The target is a DUF1493 family protein from Alteromonadales, possibly a single domain of it.

Target sequence: MESTERLNLFLIECGLDKYVKNDSDLDIKLFHDLDFYGDVAESCIELLRDKYGVDTSYFIFEDYFPDEFPGNTQFQKVLVSLIPFLRKKHVDKSRYKPFTFNKIKCAIASGRLT

The starting binder is an antibody Fv: VH: QVQLQESGPGLVKPSETLSLTCTVSGGSIDWYYYQWGWIRQPPGKGLEWIGSIYPFGRPTYNPSLKSRVTISVDTSKNQFSLKMNSMTAADTAVYYCARKYANYGFLLGGYLRHYFDYWGQGTLVTVSS VL: QSALTQPPSVSGAPGQRVAISCTGSSANIRYRNAIHWYQQLPRTAPKLLIYGNSYRPSGVPDRFSGSQSGTSASLVITGLQPEDEADYFCQSYVSRRSVVVFGTGTKVTVL

Predicted complex (target, then binder):
């Protein structure tokens, strides 16, 4: 019911609760600070929409997070799963808008992710 | 095992509202890992997804039908429902309800989600004056 | 808009191999937006045949196999049998739009 309780439950389901211990941690950026992006980030946005009732219809994922697989082949899927640190070395983070934990908190409270 | 059964009128007049109910047995409609969908098939044609719902979340709809479709859940009756306004002859079809697997417990497993594992028998809805 | 295109029909003699293609855009056919397959026998509801590109649910014979590469997916039936005569549909989920997309359907005829 309460948005703080819903935020904590969401963070647990995404494996992100360990990064948020107090209010100052809400300024932590998922991609820029934690390298949280690609398929796991997209799955968490799906979860926010489908289970937490947040309207994501105006949210442009590509403005905040890079794609994890630049091609859609079985070989590339295997490579990315085995060598996760390679993704970090080739991504220009300045292209992307910051996505903070506070943005999630506000989205749960308002029912809309912008 | 989980079973789904569609019920509702088989004949609807043009411009009227279709109302269908899907009764779920052998399992709970509010299971954490499942969404509940409506799919239709005009005679001799392909499948068209209408919409899906997670009981405690937002329904999602086919954009081409969204303006006239409402999907709802009654967890106390273990049922979900479809309303479709402004029916025309083009809406004549077999209407199926189905269960969609949508487990987020493995975040990297997106390729293992969003498939329909159980379907109802279907009910023919004819739109005729 | 985003459609999954399948051949309208394919045919084969008993014992032969048939393949059904499913072609779409990169938005419809991606690693996390896997292709699922359904079999629809005459006058029956669709039944899940393959999920996650290549996984078979319990009870589906191993002569059915699936694969995905690029913007194309394929269902292969080996050792074709008379009971395999049915309609086959591919399906994807477009995560960023929350949309289920079905393929155009393929009728398999056993000669």
């Amino acid at each position: 019911m309460e948005s703080t309780e819903r935020l904590n439950l969401f963070l647990i389901e995404c494996g992100l609760d360990k990064y948020v211990k107090n209010d100052s941690d809400l300024d932590i950026k998922l991609f820029h600070d934690l390298d949280f992006y690609g398929d796991v980030a997209e799955s968490c946005i799906e979860l926010l929409r489908d289970k937490y009732g947040v309207d994501t219809s105006y949210f442009i994922f590509e403005d905040y997070f890079p794609d994890e697989f630049p091609g859609n082949t079985q070989f590339q899927k295997v490579l990315v799963s085995l060598i996760p640190f390679l993704r970090k070395k080739h991504v220009d983070k300045s292209r992307y808008k910051p996505f903070t934990f506070n943005k999630i908190k506000c989205a749960i409270a308002s029912g809309r992710l912008t | 095992q989980v079973q789904l059964q569609e019920s509702g009128p088989g004949l609807v007049k043009p411009s009227e509202t279709l109302s269908l109910t899907c009764t779920v047995s052998g399992g709970s409609i509010d299971w954490y890992y499942y969404q509940w969908g409506w799919i239709r098939q005009p005679p001799g044609k392909g499948l068209e997804w209408i919409g899906s719902i997670y009981p405690f979340g937002r329904p999602t709809y086919n954009p081409s039908l969204k303006s006239r479709v409402t999907i709802s859940v009654d967890t106390s009756k273990n049922q979900f429902s479809l309303k479709m306004n402004s029916m025309t002859a083009a809406d004549t079809a077999v209407y199926y309800c189905a269960r969609k697997y949508a487990n987020y417990g493995f975040l990297l497993g997106g390729y293992l989600r969003h498939y329909f594992d159980y379907w109802g028998q279907g009910t023919l809805v004819t739109v005729s004056s | 808009q985003s459609a999954l295109t399948q051949p309208p029909s394919v045919s084969g003699a008993p014992g032969q191999r048939v393949a059904i293609s499913c072609t779409g855009s990169s938005a419809n056919i991606r690693y996390r937006n896997a292709i699922h397959w359904y079999q629809q026998l005459p006058r029956t509801a669709p039944k899940l045949l393959i999920y996650g590109n290549s996984y078979r649910p319990s009870g589906v014979p191993d002569r059915f196999s699936g694969s995905q590469s690029g913007t194309s997916a394929s269902l292969v039936i080996t050792g074709l049998q008379p009971e395999d005569e049915a309609d086959y549909f591919c399906q994807s989920y477009v995560s960023r739009r929350s949309v289920v997309v079905f393929g155009t359907g393929t009728k398999v005829t056993v000669l």

The site is mostly helical and rich in acids, including E13, D39, E42, E46, D50, E62 and loop residue D67. Among them lie the hydrophobic V40 and L47 and the basic R49 and K51. Antibody residues carry H: or L: for the heavy or light chain, each numbered sequentially, while target residues have no prefix. All structures and changes in binding here are predictions, not measurements.

## Design 1

Problem: Is the H:Y32S variant predicted to be a poorer binder than the starting design?

Solution: No, a better one. In CDR-H1, the tyrosine hydrogen-bonds to E13 and rests against K51, whereas serine makes no lasting contact. Those losses do not explain the gain, though a smaller residue may let the loop settle more easily. The replacement is carried forward.

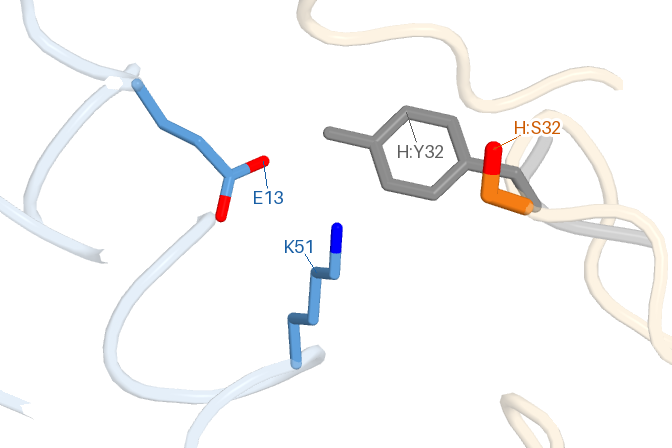
H:Y32S beside E13 and K51, with the old side chain gray, the new one orange and target residues blue. Here and below, any dashes link polar atoms that lie close in one sampled model; only those that persist from model to model count as bonds in the text.

## Design 2

Problem: In predicted binding, is H:L107F + L:Y93F + L:R96K an improvement or a regression on the best design so far?

Solution: A large regression. H:L107 in CDR-H3 nestles against C14, V40, S43 and C44. In CDR-L3, L:Y93 grazes E46, and L:R96 forms salt bridges with E42, E62 and D67. The variant cannot be placed reliably. Phenylalanine may crowd the leucine's patch, or lysine may bridge the acids less well than arginine's broad tip.

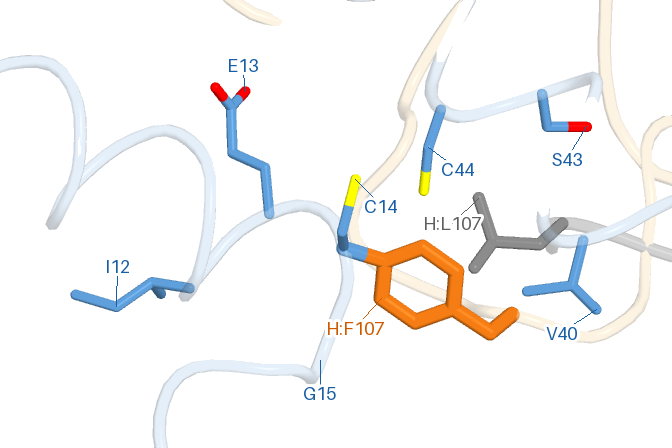
H:L107F near C14, V40, S43 and C44.

## Design 3

Problem: Would the antibody be expected to bind better or worse after H:Y104R?

Solution: Much worse. This CDR-H3 tyrosine lies against E46 and L47 and hydrogen-bonds to E46 and D50. Arginine offers a complementary charge, yet yields no dependable pose. Charge apparently cannot stand in for the ring's fit on the helix.

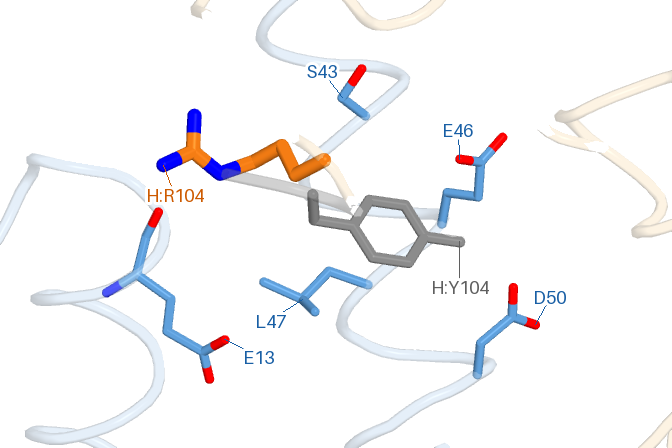
H:Y104R, overlaid on the earlier pose, near E46, L47 and D50.

## Design 4

Problem: Consider H:R58M + H:Y104W + L:S98P. Does it raise, lower or preserve predicted binding?

Solution: It lowers it. H:R58 in CDR-H2 touches G53 and D55, and L:S98 in CDR-L3 hydrogen-bonds to R49. The replacements remove a charge, enlarge the ring at H:104 and trade a hydroxyl for rigid proline. The new contacts are uncertain, and no one change can be blamed.

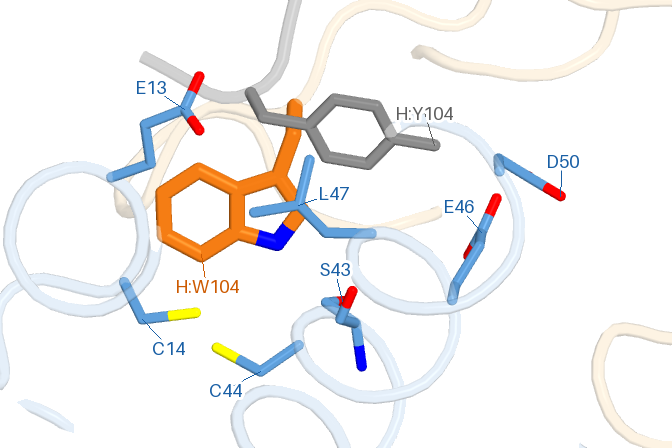
H:Y104W near S43, E46, L47 and D50.

## Design 5

Problem: Could L:N33Y boost modelled binding?

Solution: No, it likely reduces it. This CDR-L1 asparagine has no stable target contact, and the variant's position is unclear, so contacts offer no explanation. A bulky ring might disturb the loop.

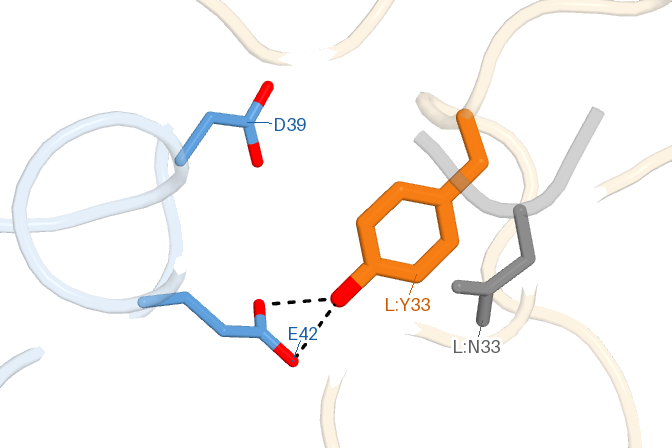
L:N33Y with D39 and E42.

## Design 6

Problem: Could L:Y93R give a tighter predicted hold on the target?

Solution: No, a far looser one. The tyrosine only brushes E46, and although arginine could in principle pair with that acid, no convincing pose emerges. A long cation may fit poorly here, with the target's R49 also nearby.

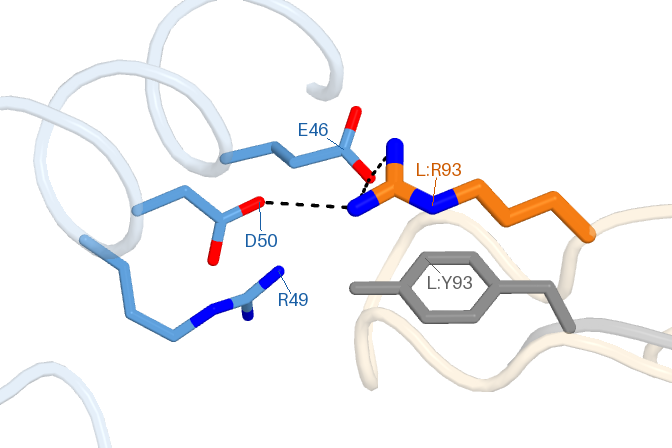
L:Y93R near E46, R49 and D50.

## Design 7

Problem: Is H:Y104H + L:A27F + L:R30P predicted to bind more poorly than the best design so far?

Solution: Yes, far more poorly. Histidine offers a smaller ring to E46 and L47. In CDR-L1, L:A27 has no regular contact, but proline removes the charge with which L:R30 pairs with E42 and D67. The pose is unresolved, and any of these changes could contribute.

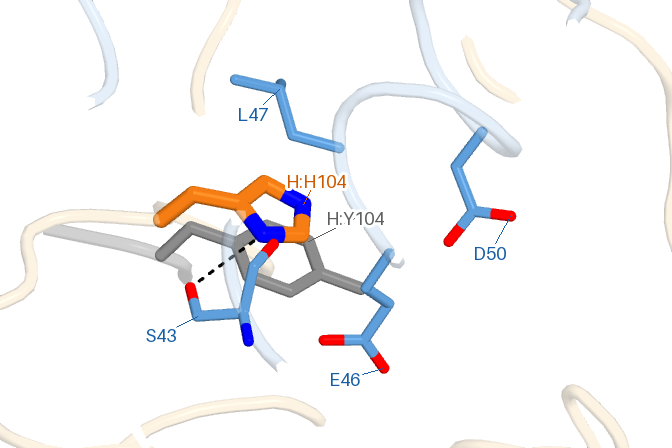
H:Y104H near S43, E46, L47 and D50.

## Design 8

Problem: Is H:L108F + L:R32P + L:S98Q a predicted improvement or a regression?

Solution: A severe regression. H:L108 in CDR-H3 touches V40, and L:S98 bonds to R49. L:R32 in CDR-L1 forms salt bridges with E42 and E46 and a hydrogen bond with S43, which proline cannot reproduce. That is a plausible cause, but the two enlarged side chains may also matter, and there is no trustworthy pose to inspect.

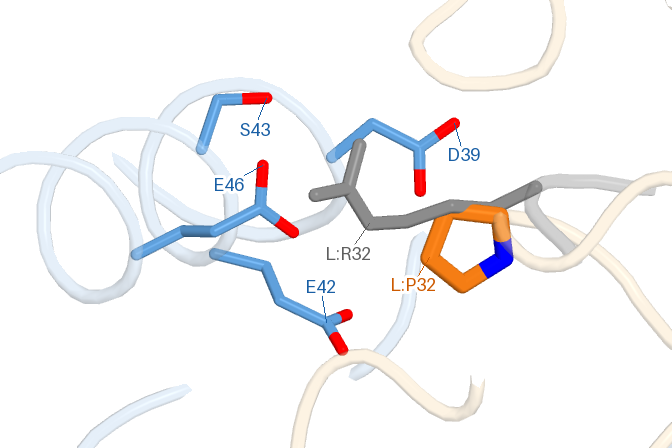
L:R32P, overlaid on the earlier pose, with D39, E42, S43 and E46.

## Design 9

Problem: Should the modelled antibody bind better or worse after L:S98R?

Solution: Much worse. The serine sits against R49 and hydrogen-bonds to it, while the variant finds no clear placement. Arginine probably brings both excess bulk and a repelling charge to this basic spot on an acidic face.

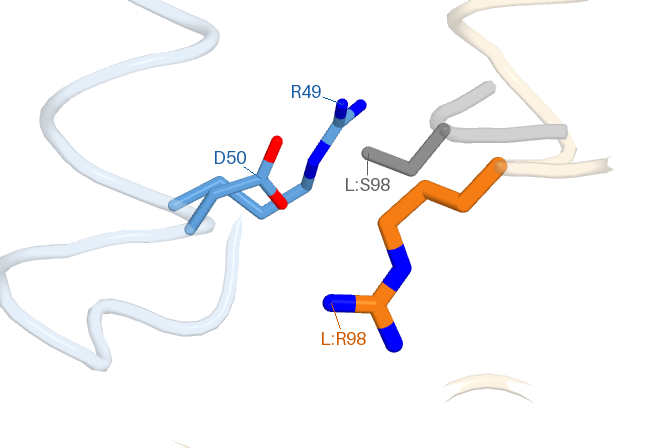
L:S98R near R49 and D50.

## Design 10

Problem: Consider L:Y31D + L:R32N + L:S95D. Is binding expected to rise, fall or hold?

Solution: To fall sharply. L:Y31 in CDR-L1 leans on K77, L:R32 pairs with E42 and E46, and L:S95 in CDR-L3 hydrogen-bonds to those same acids. The new arrangement is uncertain, but adding carboxylates while removing a cation probably makes this face repel the antibody.

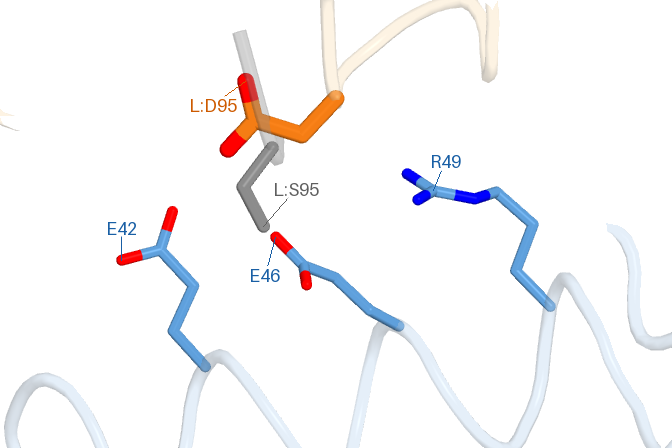
L:S95D near E42, E46 and R49.

## Design 11

Problem: Could H:G57R + L:S95N + L:R96Q strengthen predicted binding?

Solution: No, it likely weakens it greatly. H:G57 in CDR-H2 just reaches D50, and arginine adds considerable bulk there. Asparagine may be too large for the serine's place against E42 and E46, and neutral glutamine cannot keep the salt bridges of L:R96. With no reliable pose, these remain possibilities.

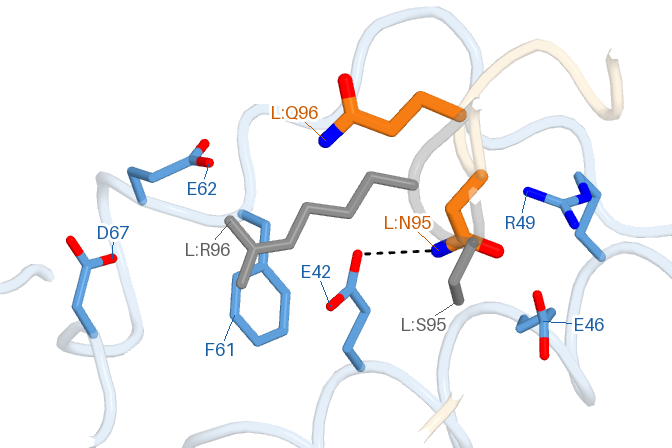
L:S95N + L:R96Q with E42, E46, R49, F61, E62 and D67.

## Design 12

Problem: Could H:L108G tighten the computed grip?

Solution: No, it loosens it greatly. Leucine covers V40, whereas glycine has no side chain to offer, and the pose becomes doubtful. Lost hydrophobic packing or a floppier CDR-H3 could be responsible.

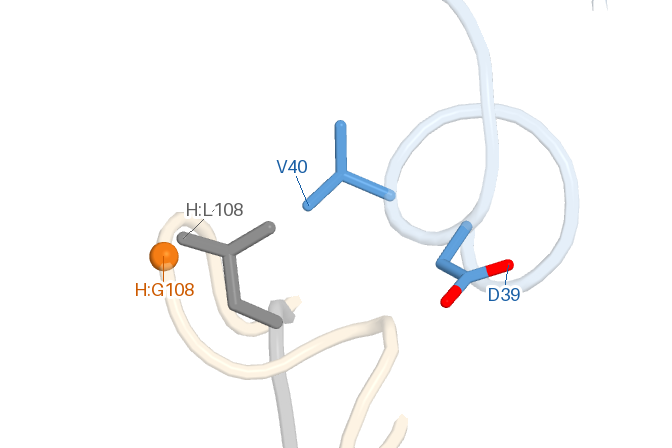
H:L108G near D39 and V40.

## Design 13

Problem: Is L:I29G + L:R30G + L:R97Y expected to be a poorer binder than the best design so far?

Solution: Yes, a poorer binder. Only L:R30 holds the target steadily, through E42 and D67. Adjacent glycines remove that charge and may slacken CDR-L1, while CDR-L3 also loses an arginine. The variant's contacts cannot be established.

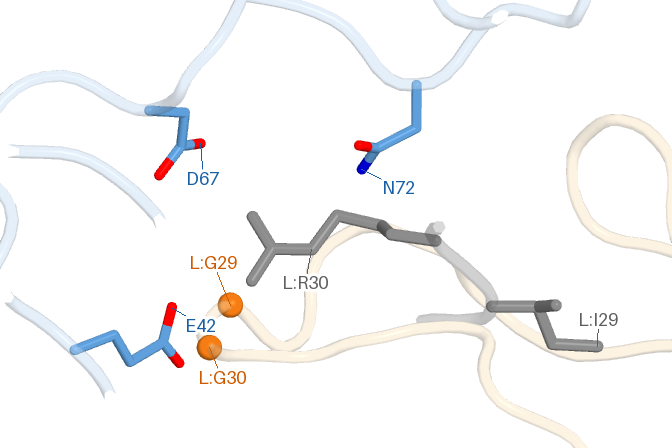
L:I29G + L:R30G, overlaid on the earlier pose, with E42, D67 and N72.

## Design 14

Problem: In predicted binding, is L:R97Y alone an improvement or a regression?

Solution: A regression. Neither side chain keeps a target contact, yet elsewhere the salt bridge from H:R113 to E46 disappears, as does the packing of L:Y31 on K77 and L:R32 on E42. The effect seems indirect, perhaps through loop shape or overall charge. It may also account for some of the loss in design 13.

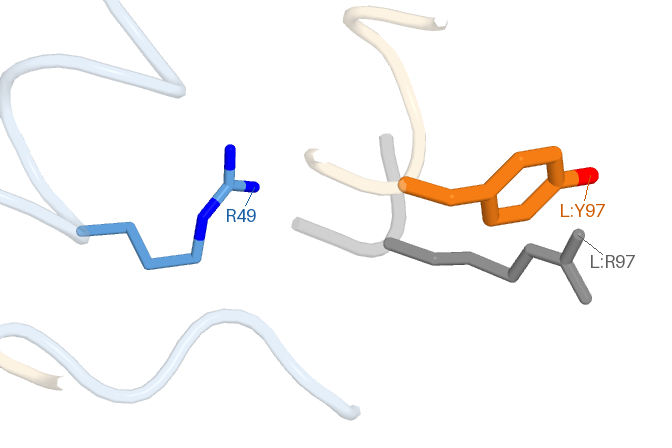
L:R97Y with R49.

## Design 15

Problem: Would predicted binding be better or worse after H:R113T + H:H114F + L:Y93H?

Solution: Much better. In CDR-H3, H:R113 gives up its bonds to S43 and E46, and the threonine makes no steady contact. H:H114 loses its hydrogen bond to E46, the phenylalanine only skimming S43 and E46. Meanwhile the new L:H93 presses against E46 and hydrogen-bonds to it, where tyrosine hardly reaches.

The pose shifts: H:W31 now meets K51 and Y52, and the H:S32 backbone bonds to K51. H:Q35 loses its hydrogen bond to D50, and H:Y104 those to E46 and D50. Handing E46 to the light chain may allow a better overall fit, but no replacement can take sole credit. All three are carried forward.

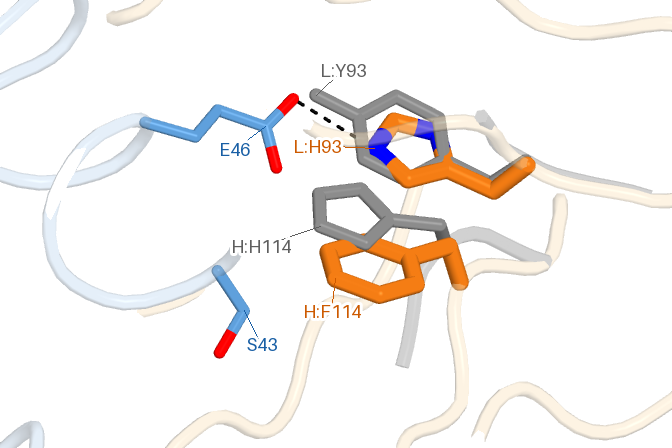
L:Y93H + H:H114F near S43 and E46, with the old binder overlaid on the new pose.

## Design 16

Problem: Consider L:H93K. Does it raise, lower or preserve modelled binding?

Solution: It lowers it greatly. Lysine forms a salt bridge with E46 but lacks histidine's packing, and the pose moves. H:Y104 gains bonds to S43 and D50, and H:F106 meets V40. However, H:L112 leaves V40, and backbone bonds from H:G105 to E13 and L:Y31 to D39 break. As with arginine here, shape seems to matter more than charge.

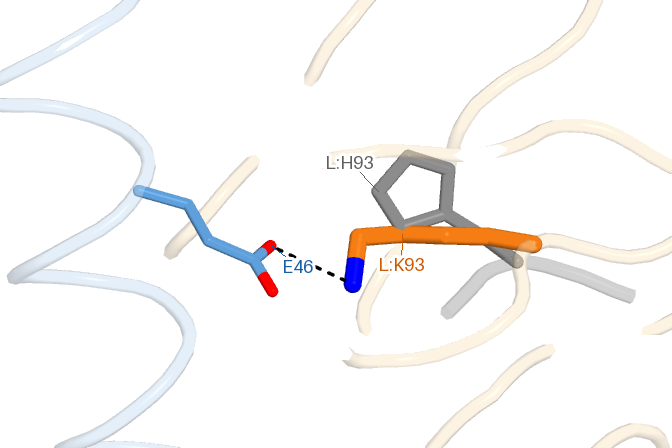
L:H93K beside E46.

## Design 17

Problem: Could L:S98T boost predicted binding?

Solution: No, it likely cuts it sharply. Serine now hydrogen-bonds to both R49 and D50, while threonine keeps only R49. H:F106 gains contact with C14, but the backbone bonds to E13 and D39 are lost, along with the L:R30 salt bridge to D67. Even an added methyl group may be enough to unsettle the fit.

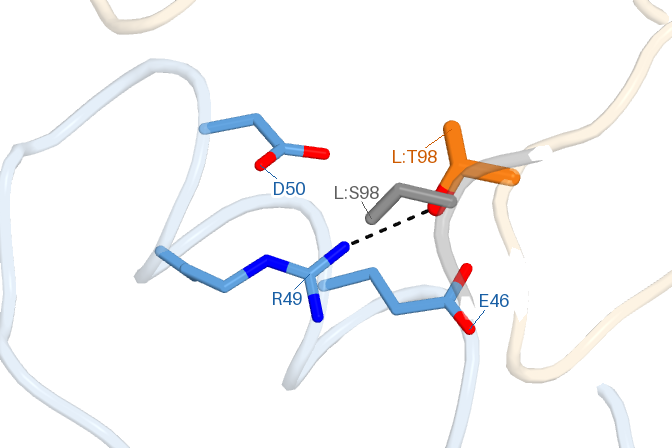
L:S98T near E46, R49 and D50.

## What the target wants

The best overall is design 15, carrying H:Y32S + H:R113T + H:H114F + L:Y93H. It is predicted to bind far better than the start, with a confidently modelled interface.

Final sequence: VH: QVQLQESGPGLVKPSETLSLTCTVSGGSIDWSYYQWGWIRQPPGKGLEWIGSIYPFGRPTYNPSLKSRVTISVDTSKNQFSLKMNSMTAADTAVYYCARKYANYGFLLGGYLTFYFDYWGQGTLVTVSS VL: QSALTQPPSVSGAPGQRVAISCTGSSANIRYRNAIHWYQQLPRTAPKLLIYGNSYRPSGVPDRFSGSQSGTSASLVITGLQPEDEADYFCQSHVSRRSVVVFGTGTKVTVL

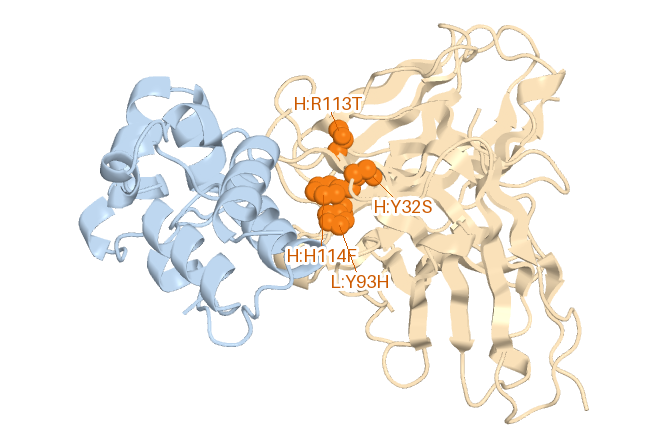
The final complex, with the target pale blue, the binder pale orange and side chains that differ from the start as orange spheres.

The predictions favor light-chain arginines at the acidic edge: L:R30 for D39 and D67, L:R32 for E68, and L:R96 for E42 and E62. These roles rest on modelled contacts, since none was replaced alone. Along the helix, they favor compact hydrogen-bonding residues: L:H93 and L:S95 at E46, and L:S98 at R49 and D50.

The heavy chain supplies packing, with H:Y104 on L47, H:L107 and H:L112 on V40, and H:W31 and H:Y54 on K51. Serine is preferred to tyrosine at H:32, and threonine and phenylalanine suit H:113 and H:114 in combination with L:H93.

The predictions argue against long cations at H:104, L:93 and L:98, anything larger than serine at L:98, glycine at H:108, and probably new acids facing E42 and E46. They also discourage tyrosine at L:33 and L:97, where the original residues seem to matter without steadily touching the target.